Designing a Binder for Coenzyme PQQ Synthesis D

The target is coenzyme PQQ synthesis D from Actinomycetes.

Target sequence: MAYDGTLHLVDSVHLQPEDDGGALVVDDRTLSVAHVNKAAHVVLNALREPRTREELAAILADAAHCASAEAVAPVDRLVVRLTDYGWVEPDPA

Starting minibinder: DDDVVIVRHRAREEYERYRRRLGDRSRKFLVLTLETRNGKSRIVVFEFDEKDDRWKFAAVGDGNVSPEELIEEVLRR

Modelled complex:
């Protein structure tokens, strides 16, 4: 079942753009760094403001020059992973 | 390739070296030396915020910049 509400970037996370279109994700809470590809960077950057999964799919599709429907599954998979890392959280209702 | 790659780093032991070089001071830094998947180096610096009792992101530099140079730039802010 897809989650309808908005998501946001956790405030301990800092994005540092890299030359390849990706980014370093620096997390103050865990004192950790990861590298993310361009698609993940687009999604994380969009989540500086509250966004639904549907909005993220549209944003990613625009960046990738494809239809929004084609970005739905990639966004769903990415949101699961980014949430598991502790970088993304659902907004309170 | 994967959407997310955890960057390998060294942590904690580095900040004691830089703290001592800055004298008896209140400002503490933690330095992570990182290798990205291209073999490129990055340096990430956190500064300890005594008010909040936690480390906070301060700066990032590439492998051409020494940790000392990066910390000096943070100190000039």
């Amino acid at each position: 079942m897809a989650y309808d509400g908005t998501l946001h970037l956790v405030d301990s996370v800092h994005l540092q753009p890299e030359d390849d279109g990706g980014a370093l994700v620096v997390d103050d809470r865990t004192l950790s760094v990861a590298h993310v590809n361009k698609a993940a960077h687009v999604v994380l950057n969009a989540l500086r403001e509250p966004r639904t999964r549907e909005e993220l799919a549209a944003i990613l599709a625009d960046a990738a020059h494809c239809a929004s429907a084609e970005a739905v599954a990639p966004v769903d998979r990415l949101v699961v992973r980014l949430t598991d890392y502790g970088w993304v959280e659902p907004d309170p209702a | 390739d994967d959407d997310v790659v955890i960057v390998r780093h060294r942590a904690r032991e580095e900040y004691e070296r830089y703290r001592r070089r800055l004298g008896d001071r209140s400002r503490k830094f933690l330095v992570l030396t990182l290798e990205t998947r291209n073999g490129k180096s990055r340096i990430v610096v956190f500064e300890f915020d005594e008010k909040d009792d936690r480390w906070k992101f301060a700066a990032v530099g590439d492998g051409n910049v020494s940790p000392e140079e990066l910390i000096e730039e943070v100190l000039r802010r």

Every structure and binding outcome here is a computer prediction, not a measurement.

1. Problem: The binder's Asp2 grazes the target's Asn37 and Arg81, and its Trp55 rests on target Leu31. What happens with phenylalanine in place of Asp2 and threonine in place of Trp55? Solution: Predicted affinity falls below that of the starting design, our reference. Phe2 reaches target Leu60, Pro74 and Leu78, and Thr55 still touches Leu31, but binder Asp3 loses a hydrogen bond to Asn37. Either replacement could be responsible.

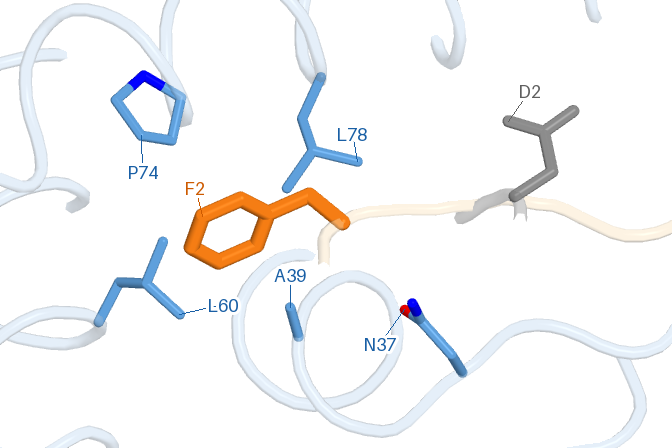
Phenylalanine (orange) in place of Asp2 (gray), with target Asn37, Leu60, Pro74 and Leu78 in blue. These views use one predicted model apiece and draw its polar contacts as dashes; the text goes by what most predictions agree on, which may be fewer bonds.

2. Problem: Binder Phe46 lies against target Val26 and Leu31. How does methionine fare in its place? Solution: The mutant is expected to be a weaker binder. Met46 touches Val26 and Asp28, but both it and binder Leu30 lose Leu31. A flat ring probably covers this hydrophobic patch better than a flexible chain.

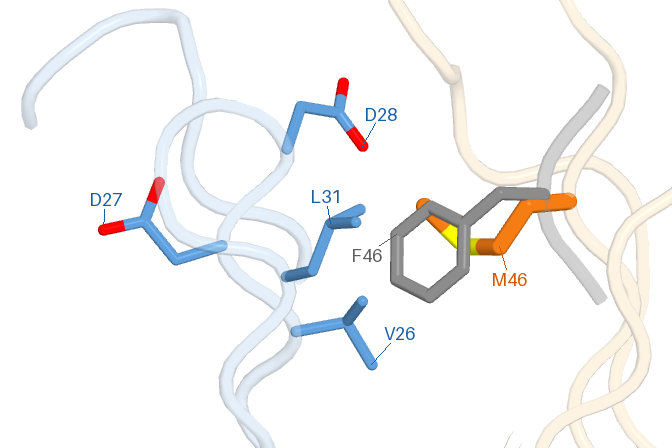
Methionine in place of Phe46, near target Val26, Asp28 and Leu31.

3. Problem: Binder Asp3 hydrogen-bonds to target Asn37 and touches Leu78, while binder Val5 pairs backbones with target His35. What about glutamate in place of Asp3 and arginine in place of Val5? Solution: Predicted affinity rises, and this mutant becomes the reference. Both backbone pairings survive. The longer Glu3 trades a hydrogen bond to Asn37 for a salt bridge with target Arg81, and Arg5 leans on His35. Either could contribute.

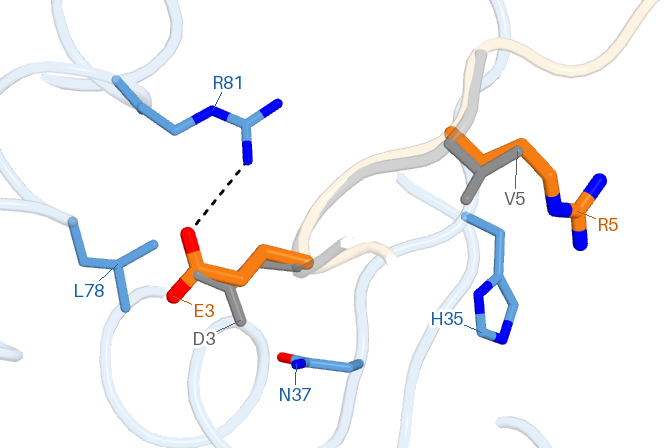
Glutamate and arginine in place of Asp3 and Val5, with target His35, Asn37, Leu78 and Arg81.

4. Problem: Binder Arg8 has no lasting contact with the target. What does alanine do in its place? Solution: It is predicted to diminish binding sharply. Ala8 gains a backbone hydrogen bond with target Val33, so the contacts don't explain the loss. Arginine may help shape the binder's own loop.

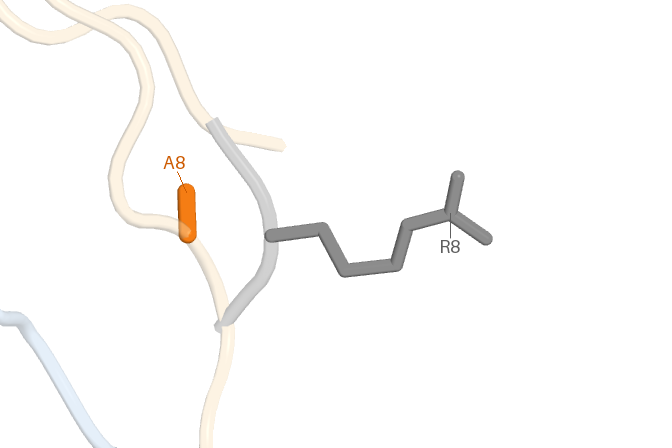
Alanine in place of Arg8, with no target residue near enough to show.

5. Problem: Binder Asp2 now only brushes target Asn37. What if phenylalanine takes its place with no other change? Solution: Predicted affinity falls. Phe2 settles among target Leu60, Ala64, Cys66, Ala71 and Pro74, the pose shifts, and binder Glu3 loses its backbone pairing with Asn37 and salt bridge with Arg81. Reaching that patch seems to pull the binder off better contacts.

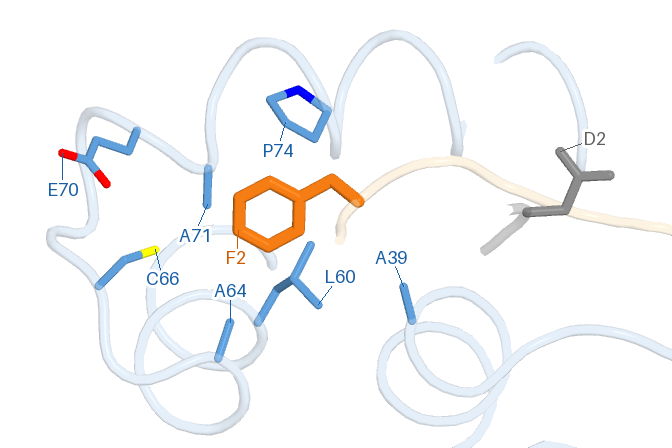
Phenylalanine in place of Asp2, near target Leu60, Ala64, Cys66, Ala71 and Pro74.

6. Problem: Binder Val4 nestles among target Val36, Arg81, Tyr85 and Trp87, and binder Leu34 meets target Val33. How do isoleucine in place of Val4 and valine in place of Leu34 compare? Solution: Predicted affinity holds about steady, and the reference stays. Both keep the same partners, suggesting some tolerance for similar aliphatic side chains.

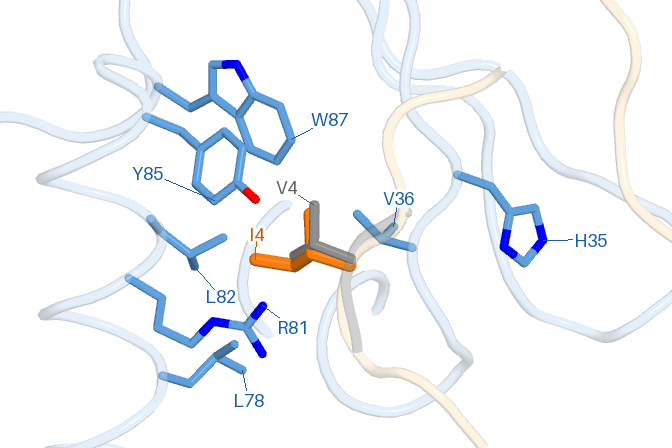
Isoleucine in place of Val4, with target Val36, Arg81, Tyr85 and Trp87.

7. Problem: Binder Asp2 skims target Asn37, and binder Leu34 touches target Val33. What follows from asparagine in place of Asp2 and tyrosine in place of Leu34? Solution: A weaker binder is expected. Asn2 still only skims Asn37, Tyr34 adds target Leu24, and binder Val4 loses Arg81. The missing charge or the added bulk could be the cause.

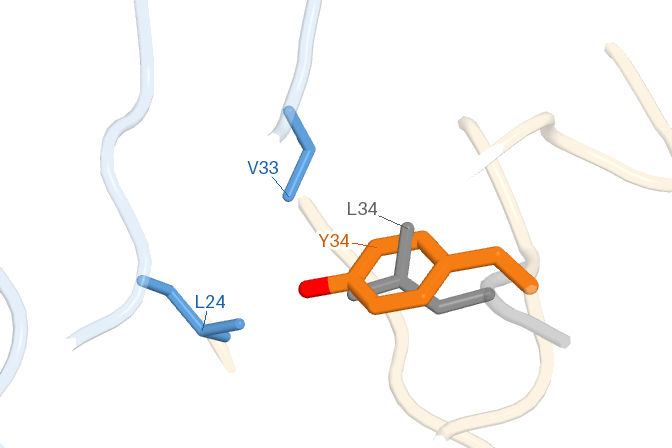
Tyrosine in place of Leu34, beside target Leu24 and Val33.

8. Problem: The same binder residues border target Asn37 and Val33. What about valine in place of Asp2 and phenylalanine in place of Leu34? Solution: The pair is predicted to diminish binding. Val2 finds target Leu60 and Pro74, Phe34 adds Leu24, and binder Glu3 again loses its Asn37 pairing and Arg81 salt bridge. This echoes mutant 5, though Phe34 may share the blame.

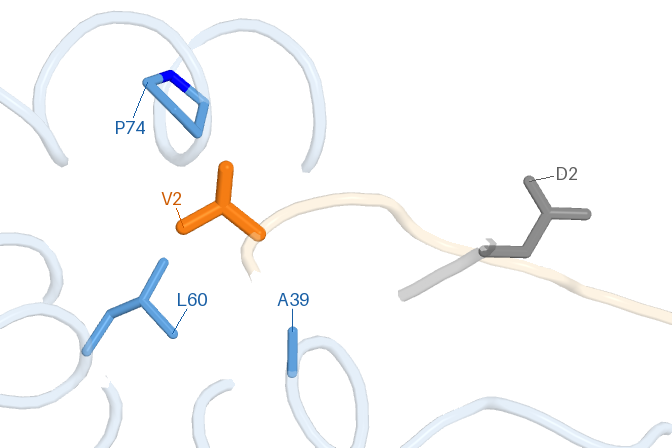
Valine in place of Asp2, near target Ala39, Leu60 and Pro74.

9. Problem: Binder Glu3 pairs with target Asn37 and bridges to Arg81, while binder Phe57 covers target His14 and Val26, its backbone bonding to Asp28. What do aspartate in place of Glu3 and methionine in place of Phe57 do? Solution: Predicted affinity barely moves, so neither is kept. Met57 preserves the ring's contacts. Asp3 regains its extra hydrogen bond to Asn37, and binder Asp2 takes over the salt bridge, which may compensate.

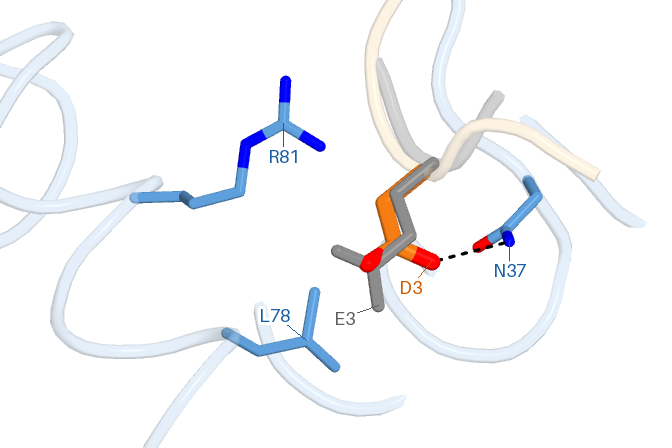
Aspartate in place of Glu3, with target Asn37, Leu78 and Arg81.

10. Problem: Binder Leu34 sits against target Val33. How does tryptophan alone fare in its place? Solution: Predicted affinity falls. Trp34 adds target Leu24, while binder Phe46 loses Asp28. All three mutants with a ring here fare worse, so bulk may disturb the neighboring fit.

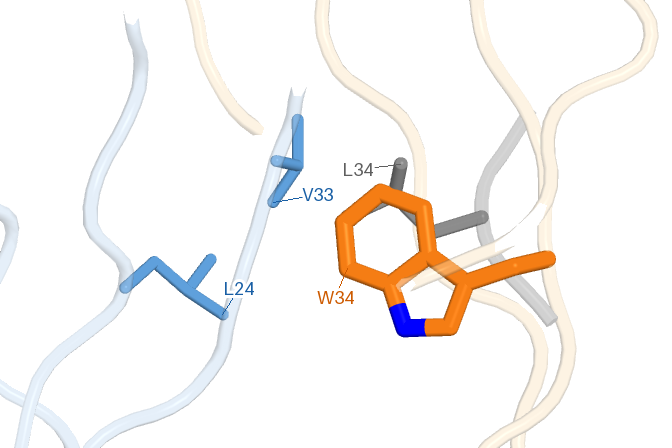
Tryptophan in place of Leu34, beside target Leu24 and Val33.

11. Problem: Binder Val60 touches target Gln16. What changes with leucine in its place? Solution: Expected binding is much the same, and the reference stands. Leu60 also reaches target Leu24, but that contact apparently adds little.

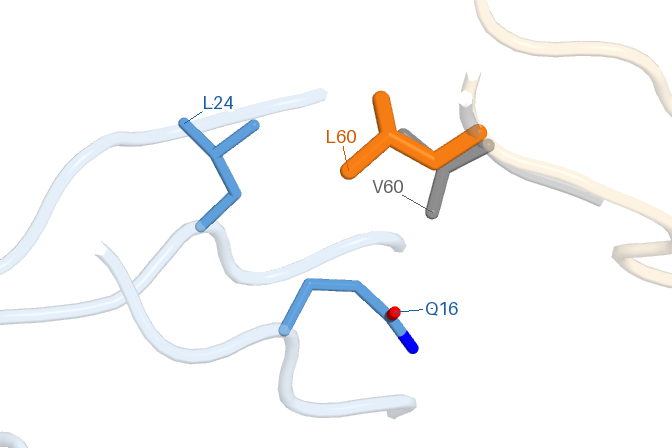
Leucine in place of Val60, with target Gln16 and Leu24.

12. Problem: Binder Arg5 meets target His35 through both backbone and side chain. What does leucine do in its place? Solution: This mutant is expected to be a weaker binder. Only the backbone pairing remains, and binder Val4 and Val7 lose target Arg81 and Ala34, respectively. Arginine's long side chain may help seat this stretch.

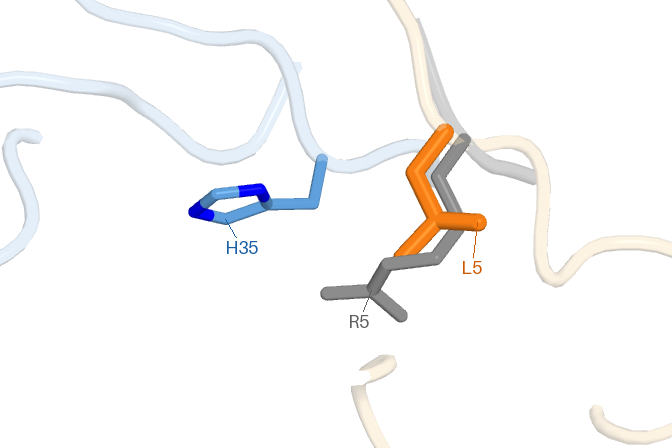
Leucine in place of Arg5, next to target His35.

13. Problem: Binder Val7 pairs backbones with target Val33 and fits against Val33, Ala34 and His35. What happens with aspartate in its place? Solution: Predicted affinity falls steeply. Asp7 hardly reaches Val33, and binder Arg54 loses its salt bridge with target Asp28. A charge is probably costly to bury against this largely nonpolar surface.

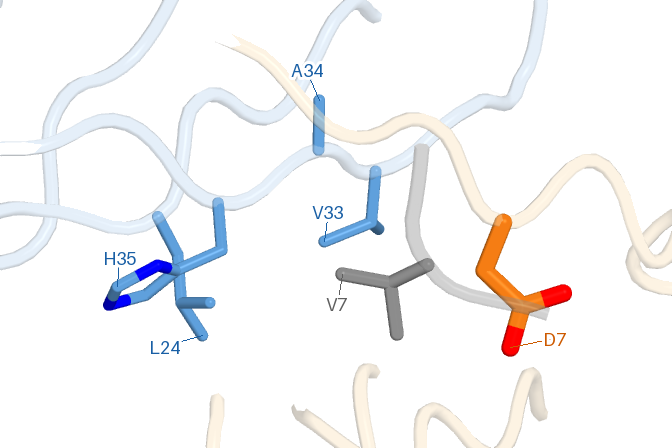
Aspartate in place of Val7, with target Val33, Ala34 and His35.

14. Problem: Binder Arg5 leans on target His35, and binder Phe57 on target His14 and Val26. What about tyrosine in place of Arg5 and histidine in place of Phe57? Solution: Together they are predicted to diminish binding. Tyr5 keeps only the backbone pairing, while His57 gains a hydrogen bond to target Asp28 but loses Val26. Lost packing at either site could explain it.

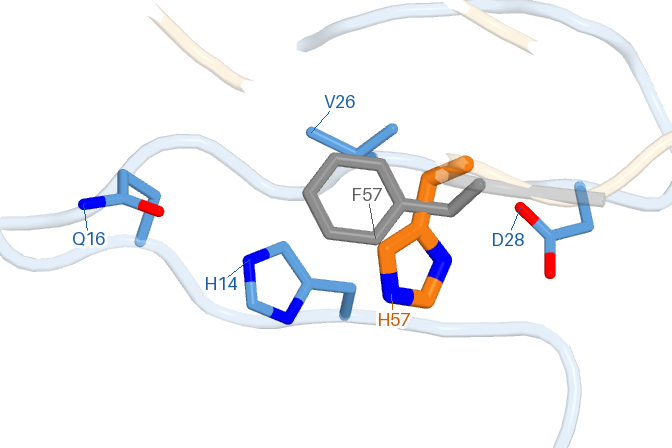
Histidine in place of Phe57, with target His14, Gln16, Val26 and Asp28.

15. Problem: Binder Phe46 spans target Val26, Asp28 and Leu31. How does arginine fare in its place? Solution: A far weaker binder is expected, and no reliable arrangement of the complex emerges. Despite the nearby Asp28, this patch seems to need a hydrophobic ring, as methionine also suggests.

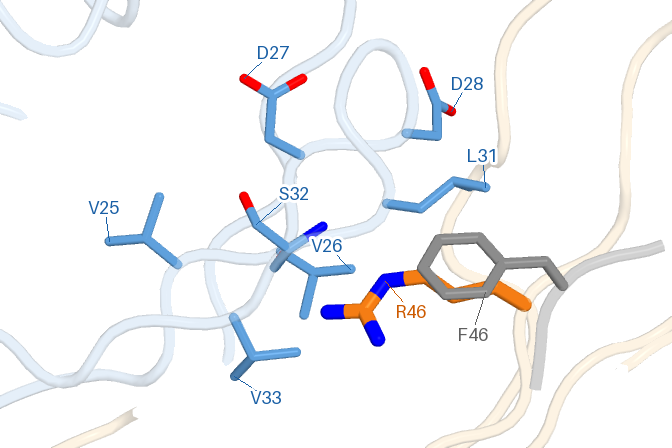
Arginine in place of Phe46, overlaid on the reference pose near target Val26, Asp28 and Leu31.

16. Problem: Binder Val7 lies along target Val33, Ala34 and His35. What does alanine do in its place? Solution: Predicted affinity falls a long way. The pose shifts, Ala7 pairs backbones with His35 instead of Val33, and binder Glu3 loses its Asn37 pairing and Arg81 salt bridge. Valine's bulk, as well as its nonpolar character, likely keeps the chains in register.

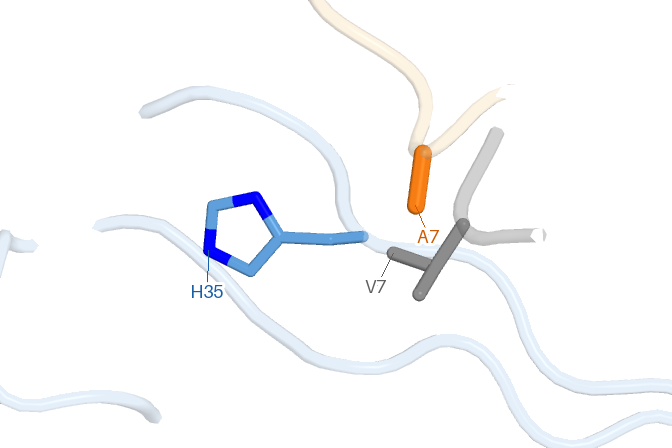
Alanine in place of Val7, next to target His35.

17. Problem: Binder His9 makes only glancing contact with target Leu31. What happens with proline in its place? Solution: It is predicted to boost binding, making this mutant the reference. Pro9 has no steady target contact, while binder Phe57 gains packing on Asp28 and Val4 loses Val36. These contacts don't clearly explain the gain, though proline may stiffen the loop in a favorable shape.

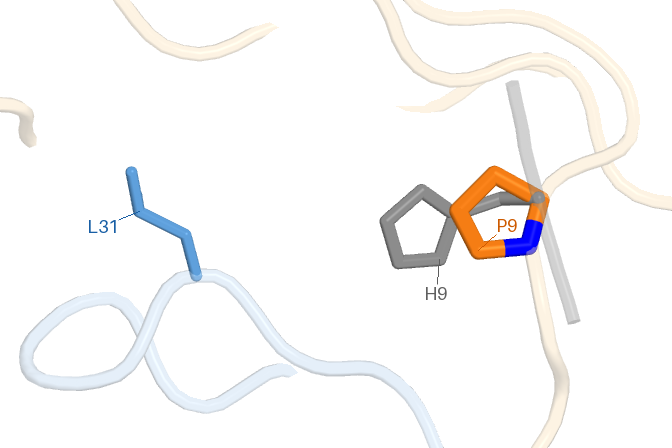
Proline in place of His9, near target Leu31.

The best design carries Glu3, Arg5 and Pro9. It has a confidently modelled interface and is expected to be a much stronger binder than the starting design.

Final sequence: DDEVRIVRPRAREEYERYRRRLGDRSRKFLVLTLETRNGKSRIVVFEFDEKDDRWKFAAVGDGNVSPEELIEEVLRR

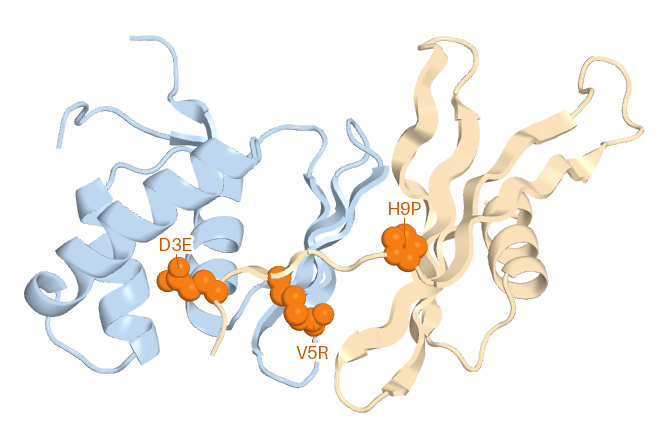
The final complex, with the target pale blue, the binder pale orange and the replaced side chains as orange spheres.

So what does this target want? The predictions favor a binder whose positions 3, 5 and 7 pair backbones with target Asn37, His35 and Val33. Along that stretch, they favor an acid within reach of target Arg81, valine or isoleucine at position 4 against Tyr85 and Trp87, arginine at 5 and valine at 7. The adjoining loop does best with Arg8 and Pro9, although neither steadily touches the target.

On the binder's other strands, the predictions favor phenylalanine at 46 over target Val26 and Leu31, a modest aliphatic residue at 34 against Val33, and probably phenylalanine or methionine at 57. Binder Arg42 and Arg54 form salt bridges with target Glu18 and Asp28, though neither is tested by replacement.

The predictions disfavor hydrophobic residues at binder position 2, large rings at 34, charge at 7 or 46, and trimming 7 or 8 to alanine. Extra contacts tend to be a poor bargain when they cost the backbone pairing or the packing already in place.